Fitting an antibody to a helix and its flanking loops on a response regulator domain

A surface that mixes charged and oily groups poses a problem for a binder: covering hydrocarbon is usually favorable, but each charge stripped of water needs a new partner. The target here, a response regulatory domain-containing protein from Archangiaceae, offered such a surface, with a glutamate-bearing helix lying between loops that carry methionine, basic residues and a run of prolines. All structures and effects described were computed by modelling, and none was measured.

Target sequence: MVEDNEDIREGLTDLLESEGYSVVGTASAEDGLARLRTEVFHLVITDYMLPGENGGWMLEQAEREQRLRDTPAVMITAHPRVKPPPGVRLVHKPLDIDDFLRLVDHSVRPPPRAVGA

Starting antibody Fv: VH: QVQLQQSGAELMKPGASVKISCKATGYTFTKYAIAWVKQRPGHGLEWIGEIYAGNGNTNYNEKFKGKATFTADTSSNTAYMQLSSLTSEDSAVYYCARSRRYEGPFGYWGQGTTLTVSS VL: DIQMTQTTSSLSASLGDRVTISCRASQDIFKNLNWYQQKPDGTVKLLIYYTKHLDSGVPSRFSGSGSGTDYSLTISNLEQEDIATYFCQQDIFYPETFGGGTKLEIK

Here is the predicted structure of the unmutated complex.
């Protein structure tokens, strides 16, 4: 999860952890990319508009490096009429907690099978 | 290498319809959107809209709803734009372009197709 | 719709010059600003995306900057091959929109 606002990031982390998910929260797209390079995730959640690189940049770099592995991605925005990139589901702020949790539940996939392990 | 090859120039009469093709090679066609862009002299570039080849979803600029219709054929990796009820205002060069998977910039462009509508 | 304005429609400069092309959005586009080069033969290339990132194969004499509503493309050490029309574009809000273009000529 990539979210630059500390209060929102902590709140969403606490919410998802209370539902049984393991969450890695980062404050920037750059830090999110670094985590995607070293870990395997079942879902990527990112704010679309970040102060440094945007969430789309992070996903594009991870895809180019073969680190995304078809992991589903959700982008979050506060702005109406934002045009989503083709490969992502867009969610508007403020988040409806129940709708958000349903989206997360339906988006989560089993861990990728280890290749040649 | 990614290539977008467009169909050739068209000379049409007012009231007719035309279908412009954009054949894609060098990438997985169903993973990306194809956009269409109009260029008239003195009017710059106008985004007509896009189609996501994987599921056929379309987004049209409201200015072009009813004028342009997008389709994609995944068996031939070809996107199409049909322009209906042609007028002289439709005379232009039309480009197809491919976005990135997770970002919007058009990294690859077709060569353009010139449409001339004359009485 | 977001209007993208390039107030300079034509620009004349000498080889080796540094030129700056401006682009203004009618509202904040949050750095989602791209630059394209159209050669006289009609060929279009992406130069810069997300304000400042050079596309693959683009010479380092091209650079971009800006934020909010105000953006610019800078070409340092102008070369003959840089004769083209340059378009800015926002890609974050529906519909996507382009600037009117700035035609660059070598005097």
């Amino acid at each position: 999860m990539v979210e630059d606002n500390e209060d929102i990031r902590e709140g969403l982390t606490d919410l998802l952890e209370s539902e049984g998910y393991s969450v890695v929260g980062t404050a920037s797209a750059e830090d999110g990319l670094a985590r995607l390079r070293t870990e395997v995730f079942h879902l990527v959640i990112t704010d679309y508009m970040l102060p440094g690189e945007n969430g789309g940049w992070m996903l594009e770099q991870a895809e180019r490096e073969q680190r995304l592995r078809d992991t589903p991605a959700v982008m979050i925005t506060a702005h109406p009429r934002v045009k989503p990139p083709p490969g992502v589901r867009l969610v508007h702020k403020p988040l409806d907690i129940d709708d958000f949790l349903r989206l997360v539940d339906h988006s989560v996939r089993p861990p990728p099978r280890a290749v040649g392990a | 290498q990614v290539q977008l090859q467009q169909s050739g120039a068209e000379l049409m009469k007012p009231g007719a319809s035309v279908k412009i093709s954009c054949k894609a090679t060098g990438y997985t066609f169903t993973k990306y959107a194809i956009a269409w862009v109009k260029q008239r002299p003195g009017h710059g570039l106008e985004w007509i809209g896009e189609i996501y080849a994987g599921n056929g979803n379309t987004n049209y600029n409201e200015k072009f709803k009813g004028k342009a219709t997008f389709t994609a054929d995944t068996s031939s990796n070809t996107a199409y734009m049909q322009l209906s009820s042609l007028t002289s205002e439709d005379s232009a060069v039309y480009y197809c372009a491919r976005s990135r998977r997770y970002e919007g910039p058009f990294g690859y462009w077709g060569q353009g197709t010139t449409l001339t509508v004359s009485s | 719709d977001i209007q993208m304005t390039q107030t300079t429609s034509s620009l004349s400069a000498s080889l080796g010059d540094r030129v700056t092309i401006s682009c203004r959005a009618s509202q904040d586009i949050f750095k989602n600003l791209n630059w394209y080069q159209q050669k006289p033969d009609g060929t279009v290339k992406l130069l810069i995306y997300y304000t400042k990132h050079l596309d693959s194969g683009v010479p380092s004499r091209f650079s971009g900057s800006g934020s909010g509503t105000d953006y610019s493309l800078t070409i340092s050490n102008l070369e003959q091959e840089d004769i083209a029309t340059y378009f800015c574009q926002q890609d974050i809000f529906y519909p996507e929109t382009f600037g009117g273009g700035t035609k660059l000529e070598i005097k």

Numbering runs sequentially along each chain. Residues marked heavy or light belong to the antibody, and all others to the target. Each design was made from the template, the best sequence up to that point, beginning with the starting Fv.

The first design carried light F93Y, and predicted binding was reduced. Light Phe93, in CDR-L3, had rested against Met49, His79 and Val82, whereas the tyrosine variant could not be placed with confidence. The added hydroxyl may have been awkward in this largely nonpolar patch. The edit was dropped.

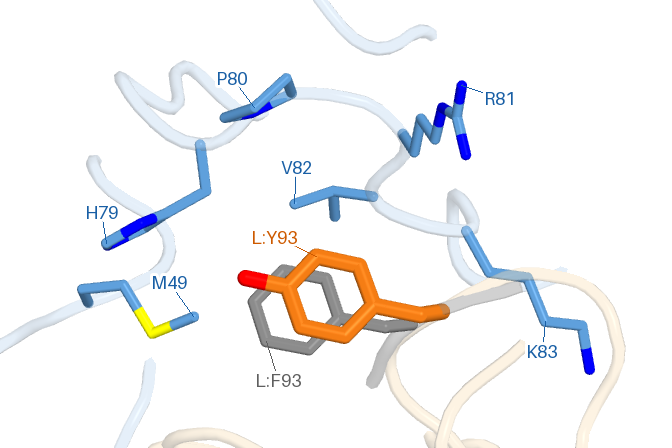
Light F93Y near Met49, His79 and Val82, with the old side chain gray, the new one orange and target residues blue. The close-ups each come from a single predicted structure, whose polar contacts are dashed; only those that persist from model to model count as bonds in the text.

Light Y94W, at the next position, improved predicted binding and entered the template. The tyrosine had offered only a main-chain hydrogen bond to Arg81. Tryptophan kept it, added hydrogen bonds to Arg81 and the Val82 backbone, and lay against Arg81, Lys83 and Pro84. A broad indole probably suited the proline ring and the hydrocarbon stems of the basic residues.

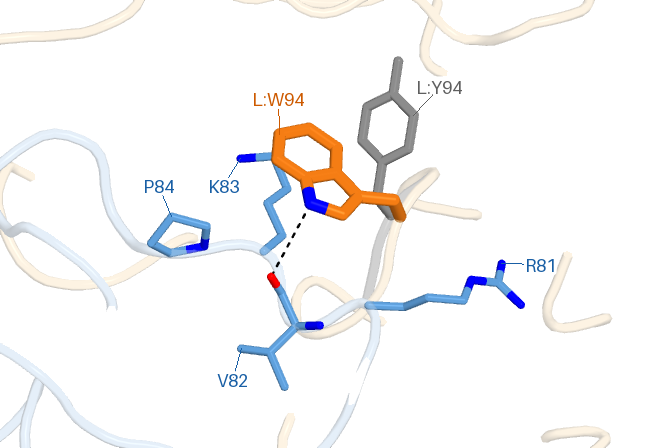
Light Y94W beside Arg81, Val82, Lys83 and Pro84.

Heavy S99A, Y102G and E103W together reduced predicted binding sharply and were discarded. In CDR-H3, heavy Ser99 had grazed Pro86, heavy Glu103 had covered Gly56, Trp57 and Glu60, and heavy Tyr102 had reached Leu59, Glu60, Glu63, Leu68, Gly87 and Val88. No reliable complex emerged. Loss of the tyrosine ring was a plausible cause, but the three effects could not be separated.

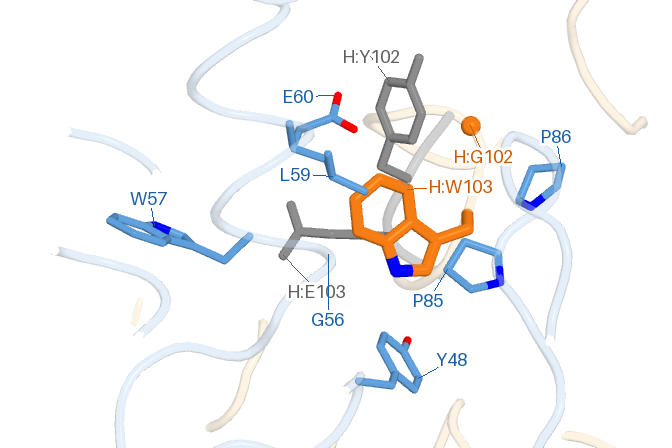
Heavy Y102G and E103W, laid onto the template's pose, near Gly56, Trp57, Leu59 and Glu60.

With heavy Y102D alone, predicted binding was greatly reduced, so the tyrosine stayed. The variant had no dependable pose. Aspartate could hardly fill the space among Leu59, Leu68 and Val88, and its charge would probably be repelled by Glu60 and Glu63.

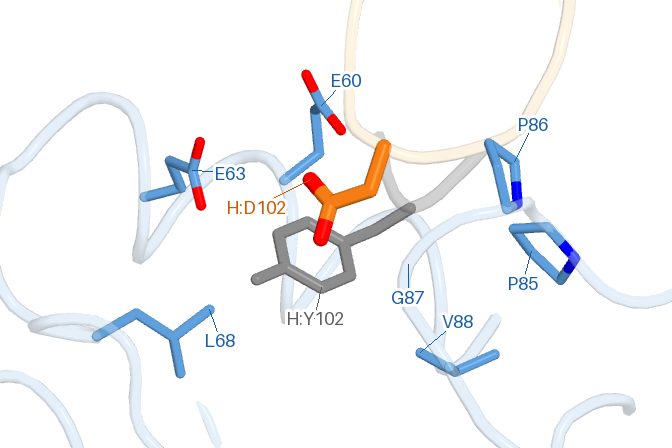
Heavy Y102D, laid onto the template's pose, near Glu60, Glu63, Leu68 and Val88.

Heavy K31G, in CDR-H1, was expected to hurt and was set aside. The lysine had formed a salt bridge with Asp70, while glycine made no lasting contact. Heavy Arg101 also lost its bridge to Asp70, and heavy Ala33 left Pro86, suggesting that this edge of the interface had loosened.

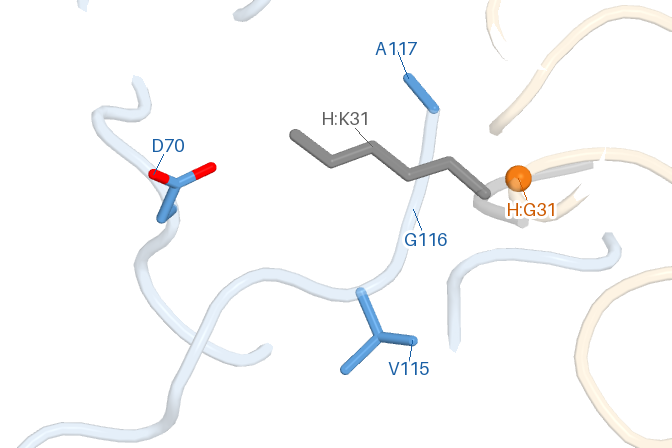
Heavy K31G with Asp70 and the terminal residues Val115 to Ala117.

Predicted binding fell with light H53Y, in CDR-L2, and the histidine was retained. Both side chains hydrogen-bonded to Glu53, and tyrosine added packing against it, so the local contacts did not explain the result. Light Lys31 did lose its hydrogen bond to the Pro51 backbone, perhaps because the larger ring shifted the fit.

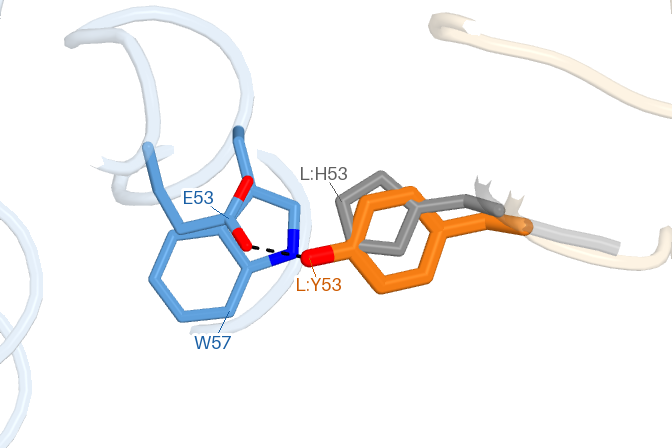
Light H53Y beside Glu53 and Trp57.

Heavy G104N was expected to help, and it joined the template. Glycine at this CDR-H3 position had made no persistent contact. Asparagine hydrogen-bonded to both the backbone and the side chain of Lys83, apparently because a small amide, able to donate and accept, matched the polar groups within reach.

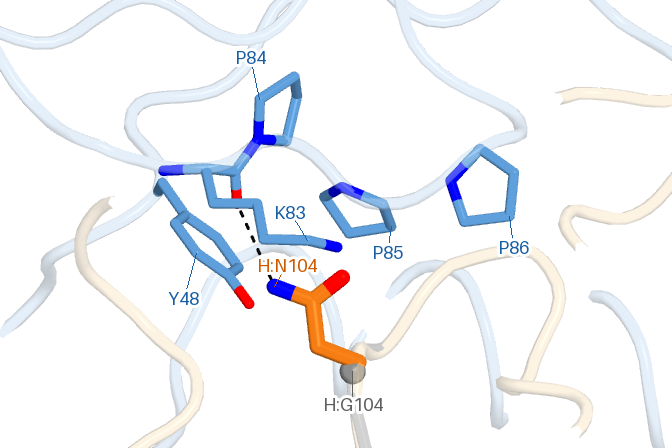
Heavy G104N near Tyr48, Lys83 and Pro84 to Pro86.

Light F30Y, in CDR-L1, left predicted binding essentially unchanged and was not adopted. Phenylalanine had touched Met49 and His79, and tyrosine kept only Met49. The His79 contact seemed to count for little.

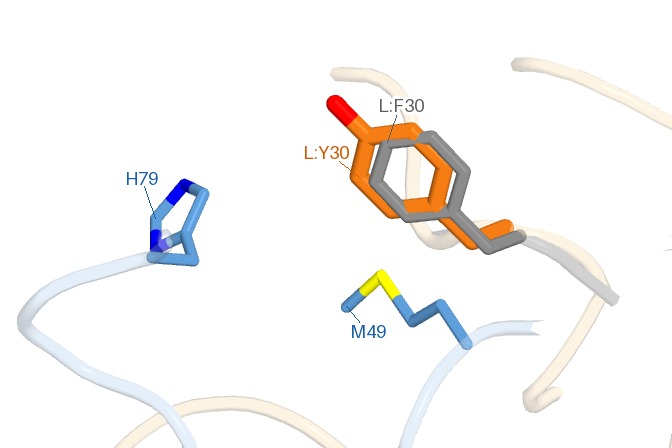
Light F30Y beside Met49 and His79.

Predicted binding was also about the same with heavy E50I, in CDR-H2, so the template stood. The glutamate's salt bridge with Lys83 gave way to a glancing contact, and heavy Trp47 lost touch with that lysine. Heavy Tyr52 gained a hydrogen bond to the Pro84 backbone, which may have compensated.

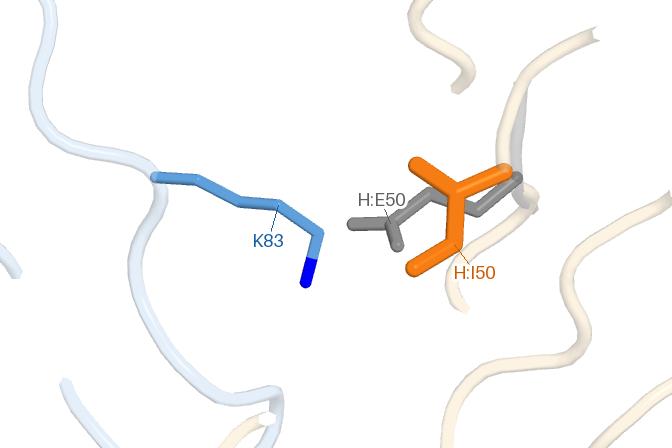
Heavy E50I next to Lys83.

Heavy R100I and P105A, made together in CDR-H3, improved predicted binding and were both kept. Isoleucine preserved the arginine's packing on Glu60 without holding a positive charge near Arg64. Neither residue at heavy position 105 made steady contact, though removing proline may have let the loop resettle. Heavy Tyr102 gained Gly56, and heavy Glu103 traded packing on Trp57 for hydrogen bonds that included Tyr48 and Asn54. The gain came even though heavy Arg101 lost its salt bridges to Glu63 and Asp70.

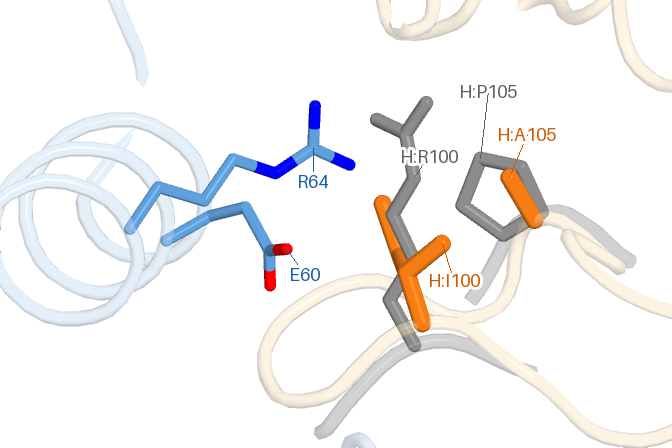
Heavy R100I and P105A, with Glu60 and Arg64.

The next design combined heavy I100L, heavy E103L and light E96M. Predicted binding improved, making this the template. Heavy Leu100 met Glu60 as isoleucine had. Heavy Leu103 gave up the glutamate's hydrogen bonds and settled against Gly56, Trp57 and Glu60, while light Met96, in CDR-L3, kept the packing on Lys83 without the salt bridge. Removing two carboxylates may have lowered the cost of shedding water, although no single edit could be credited.

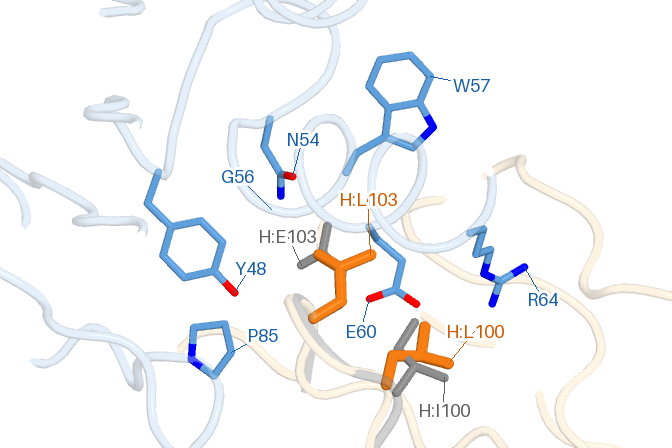
Heavy E103L and I100L near Gly56, Trp57, Glu60 and Arg64.

Heavy L103Y reduced predicted binding, and leucine remained. Where leucine had fitted against Gly56, Trp57 and Glu60, tyrosine only brushed Tyr48, Asn54, Gly56, Glu60 and Pro85. Heavy Tyr102 lost Gly56 as well. The long, rigid side chain was probably unable to sit as close to the helix.

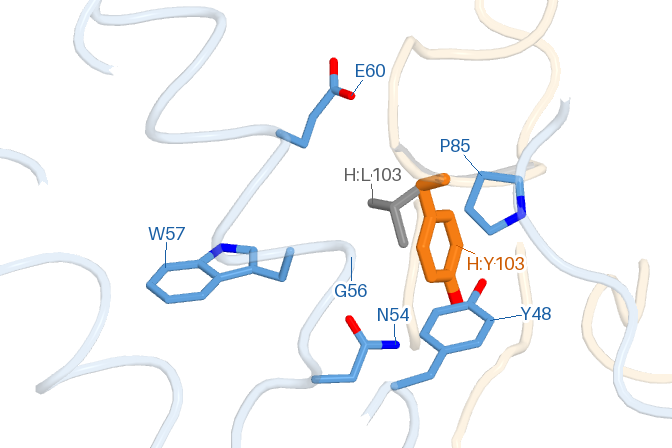
Heavy L103Y among Tyr48, Asn54, Gly56, Trp57, Glu60 and Pro85.

Heavy Y102N with light F93E and M96Y was expected to hurt severely, and none was carried forward. Heavy Asn102 held on to Leu59 and Glu60 but lost Gly56, Glu63, Leu68 and Val88. Light Glu93 touched Arg81 in place of Val82. Light Tyr96 scarcely reached Lys83, which also lost heavy Trp47 and Glu50. A few new contacts elsewhere, including light Asn32 with Tyr48, did not make up the difference. Blame could not be divided, but every replacement of heavy Tyr102 had now accompanied a large predicted loss.

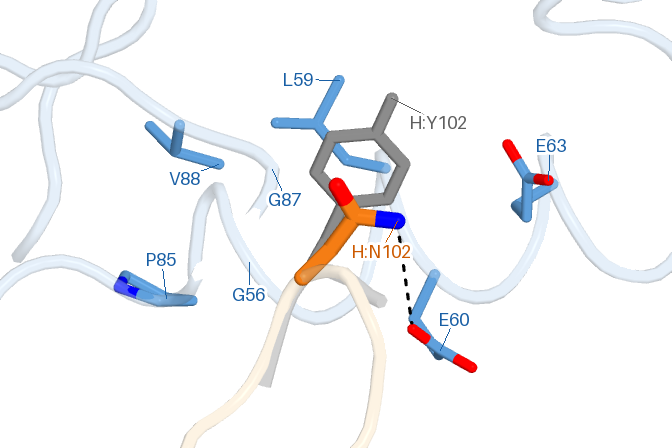
Heavy Y102N near Gly56, Leu59, Glu60, Glu63 and Val88.

Light F30V made no appreciable difference to predicted binding, and phenylalanine was kept. Valine lost His79 and only skimmed Met49. Taken with the tyrosine variant, this suggested that the position contributed little.

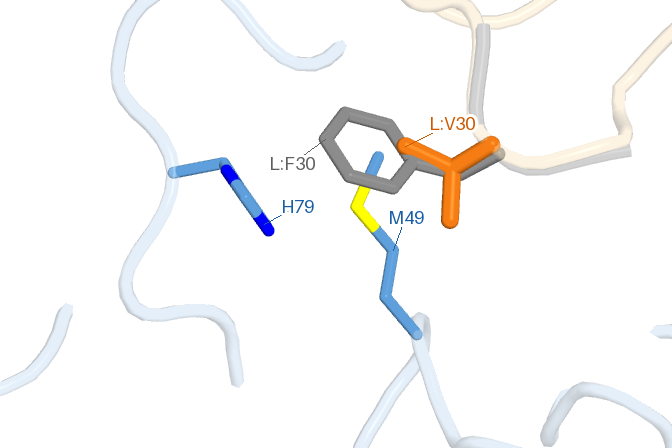
Light F30V beside Met49 and His79.

The best design overall carried heavy R100L, E103L, G104N and P105A with light Y94W and E96M. Its modelled interface was confident, and its predicted binding was far better than that of the starting Fv.

Final sequence: VH: QVQLQQSGAELMKPGASVKISCKATGYTFTKYAIAWVKQRPGHGLEWIGEIYAGNGNTNYNEKFKGKATFTADTSSNTAYMQLSSLTSEDSAVYYCARSLRYLNAFGYWGQGTTLTVSS VL: DIQMTQTTSSLSASLGDRVTISCRASQDIFKNLNWYQQKPDGTVKLLIYYTKHLDSGVPSRFSGSGSGTDYSLTISNLEQEDIATYFCQQDIFWPMTFGGGTKLEIK

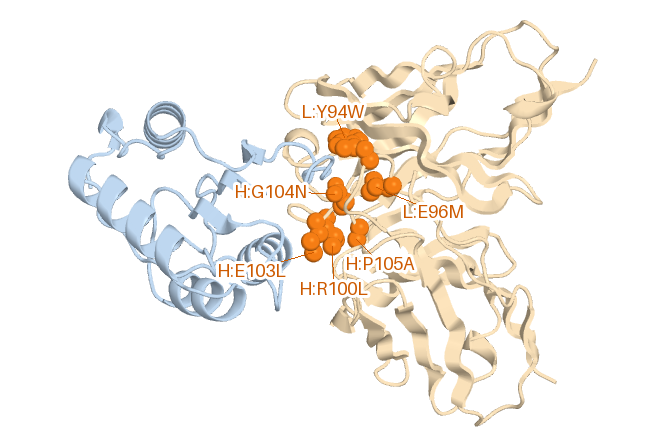
The final complex, with the target pale blue, the antibody pale orange and side chains that differ from the start as orange spheres.

The predictions favored an interface built on two regions. At the helix, heavy position 102 called for tyrosine, spanning Leu59, Leu68 and Val88 beside Glu60 and Glu63. The preferred designs flanked it with aliphatic residues at heavy positions 100 and 103, the latter a leucine against Gly56 and Trp57, although these arrived with other edits. Along the loop from Arg81 to Pro84, the models favored tryptophan at light position 94, phenylalanine at light position 93 and a small amide at heavy position 104 to engage Lys83, with methionine accommodated at light position 96. At the edges, heavy Lys31 and light His53 were better left alone, while light position 30 and heavy position 50 tolerated the changes tried.

The predictions argued against small or acidic residues at heavy position 102, and against tyrosine at heavy position 103 or light positions 53 and 93. Several salt bridges proved dispensable, so the modelled preference was for close packing and well-placed neutral hydrogen bonds over pairing every charge on the target.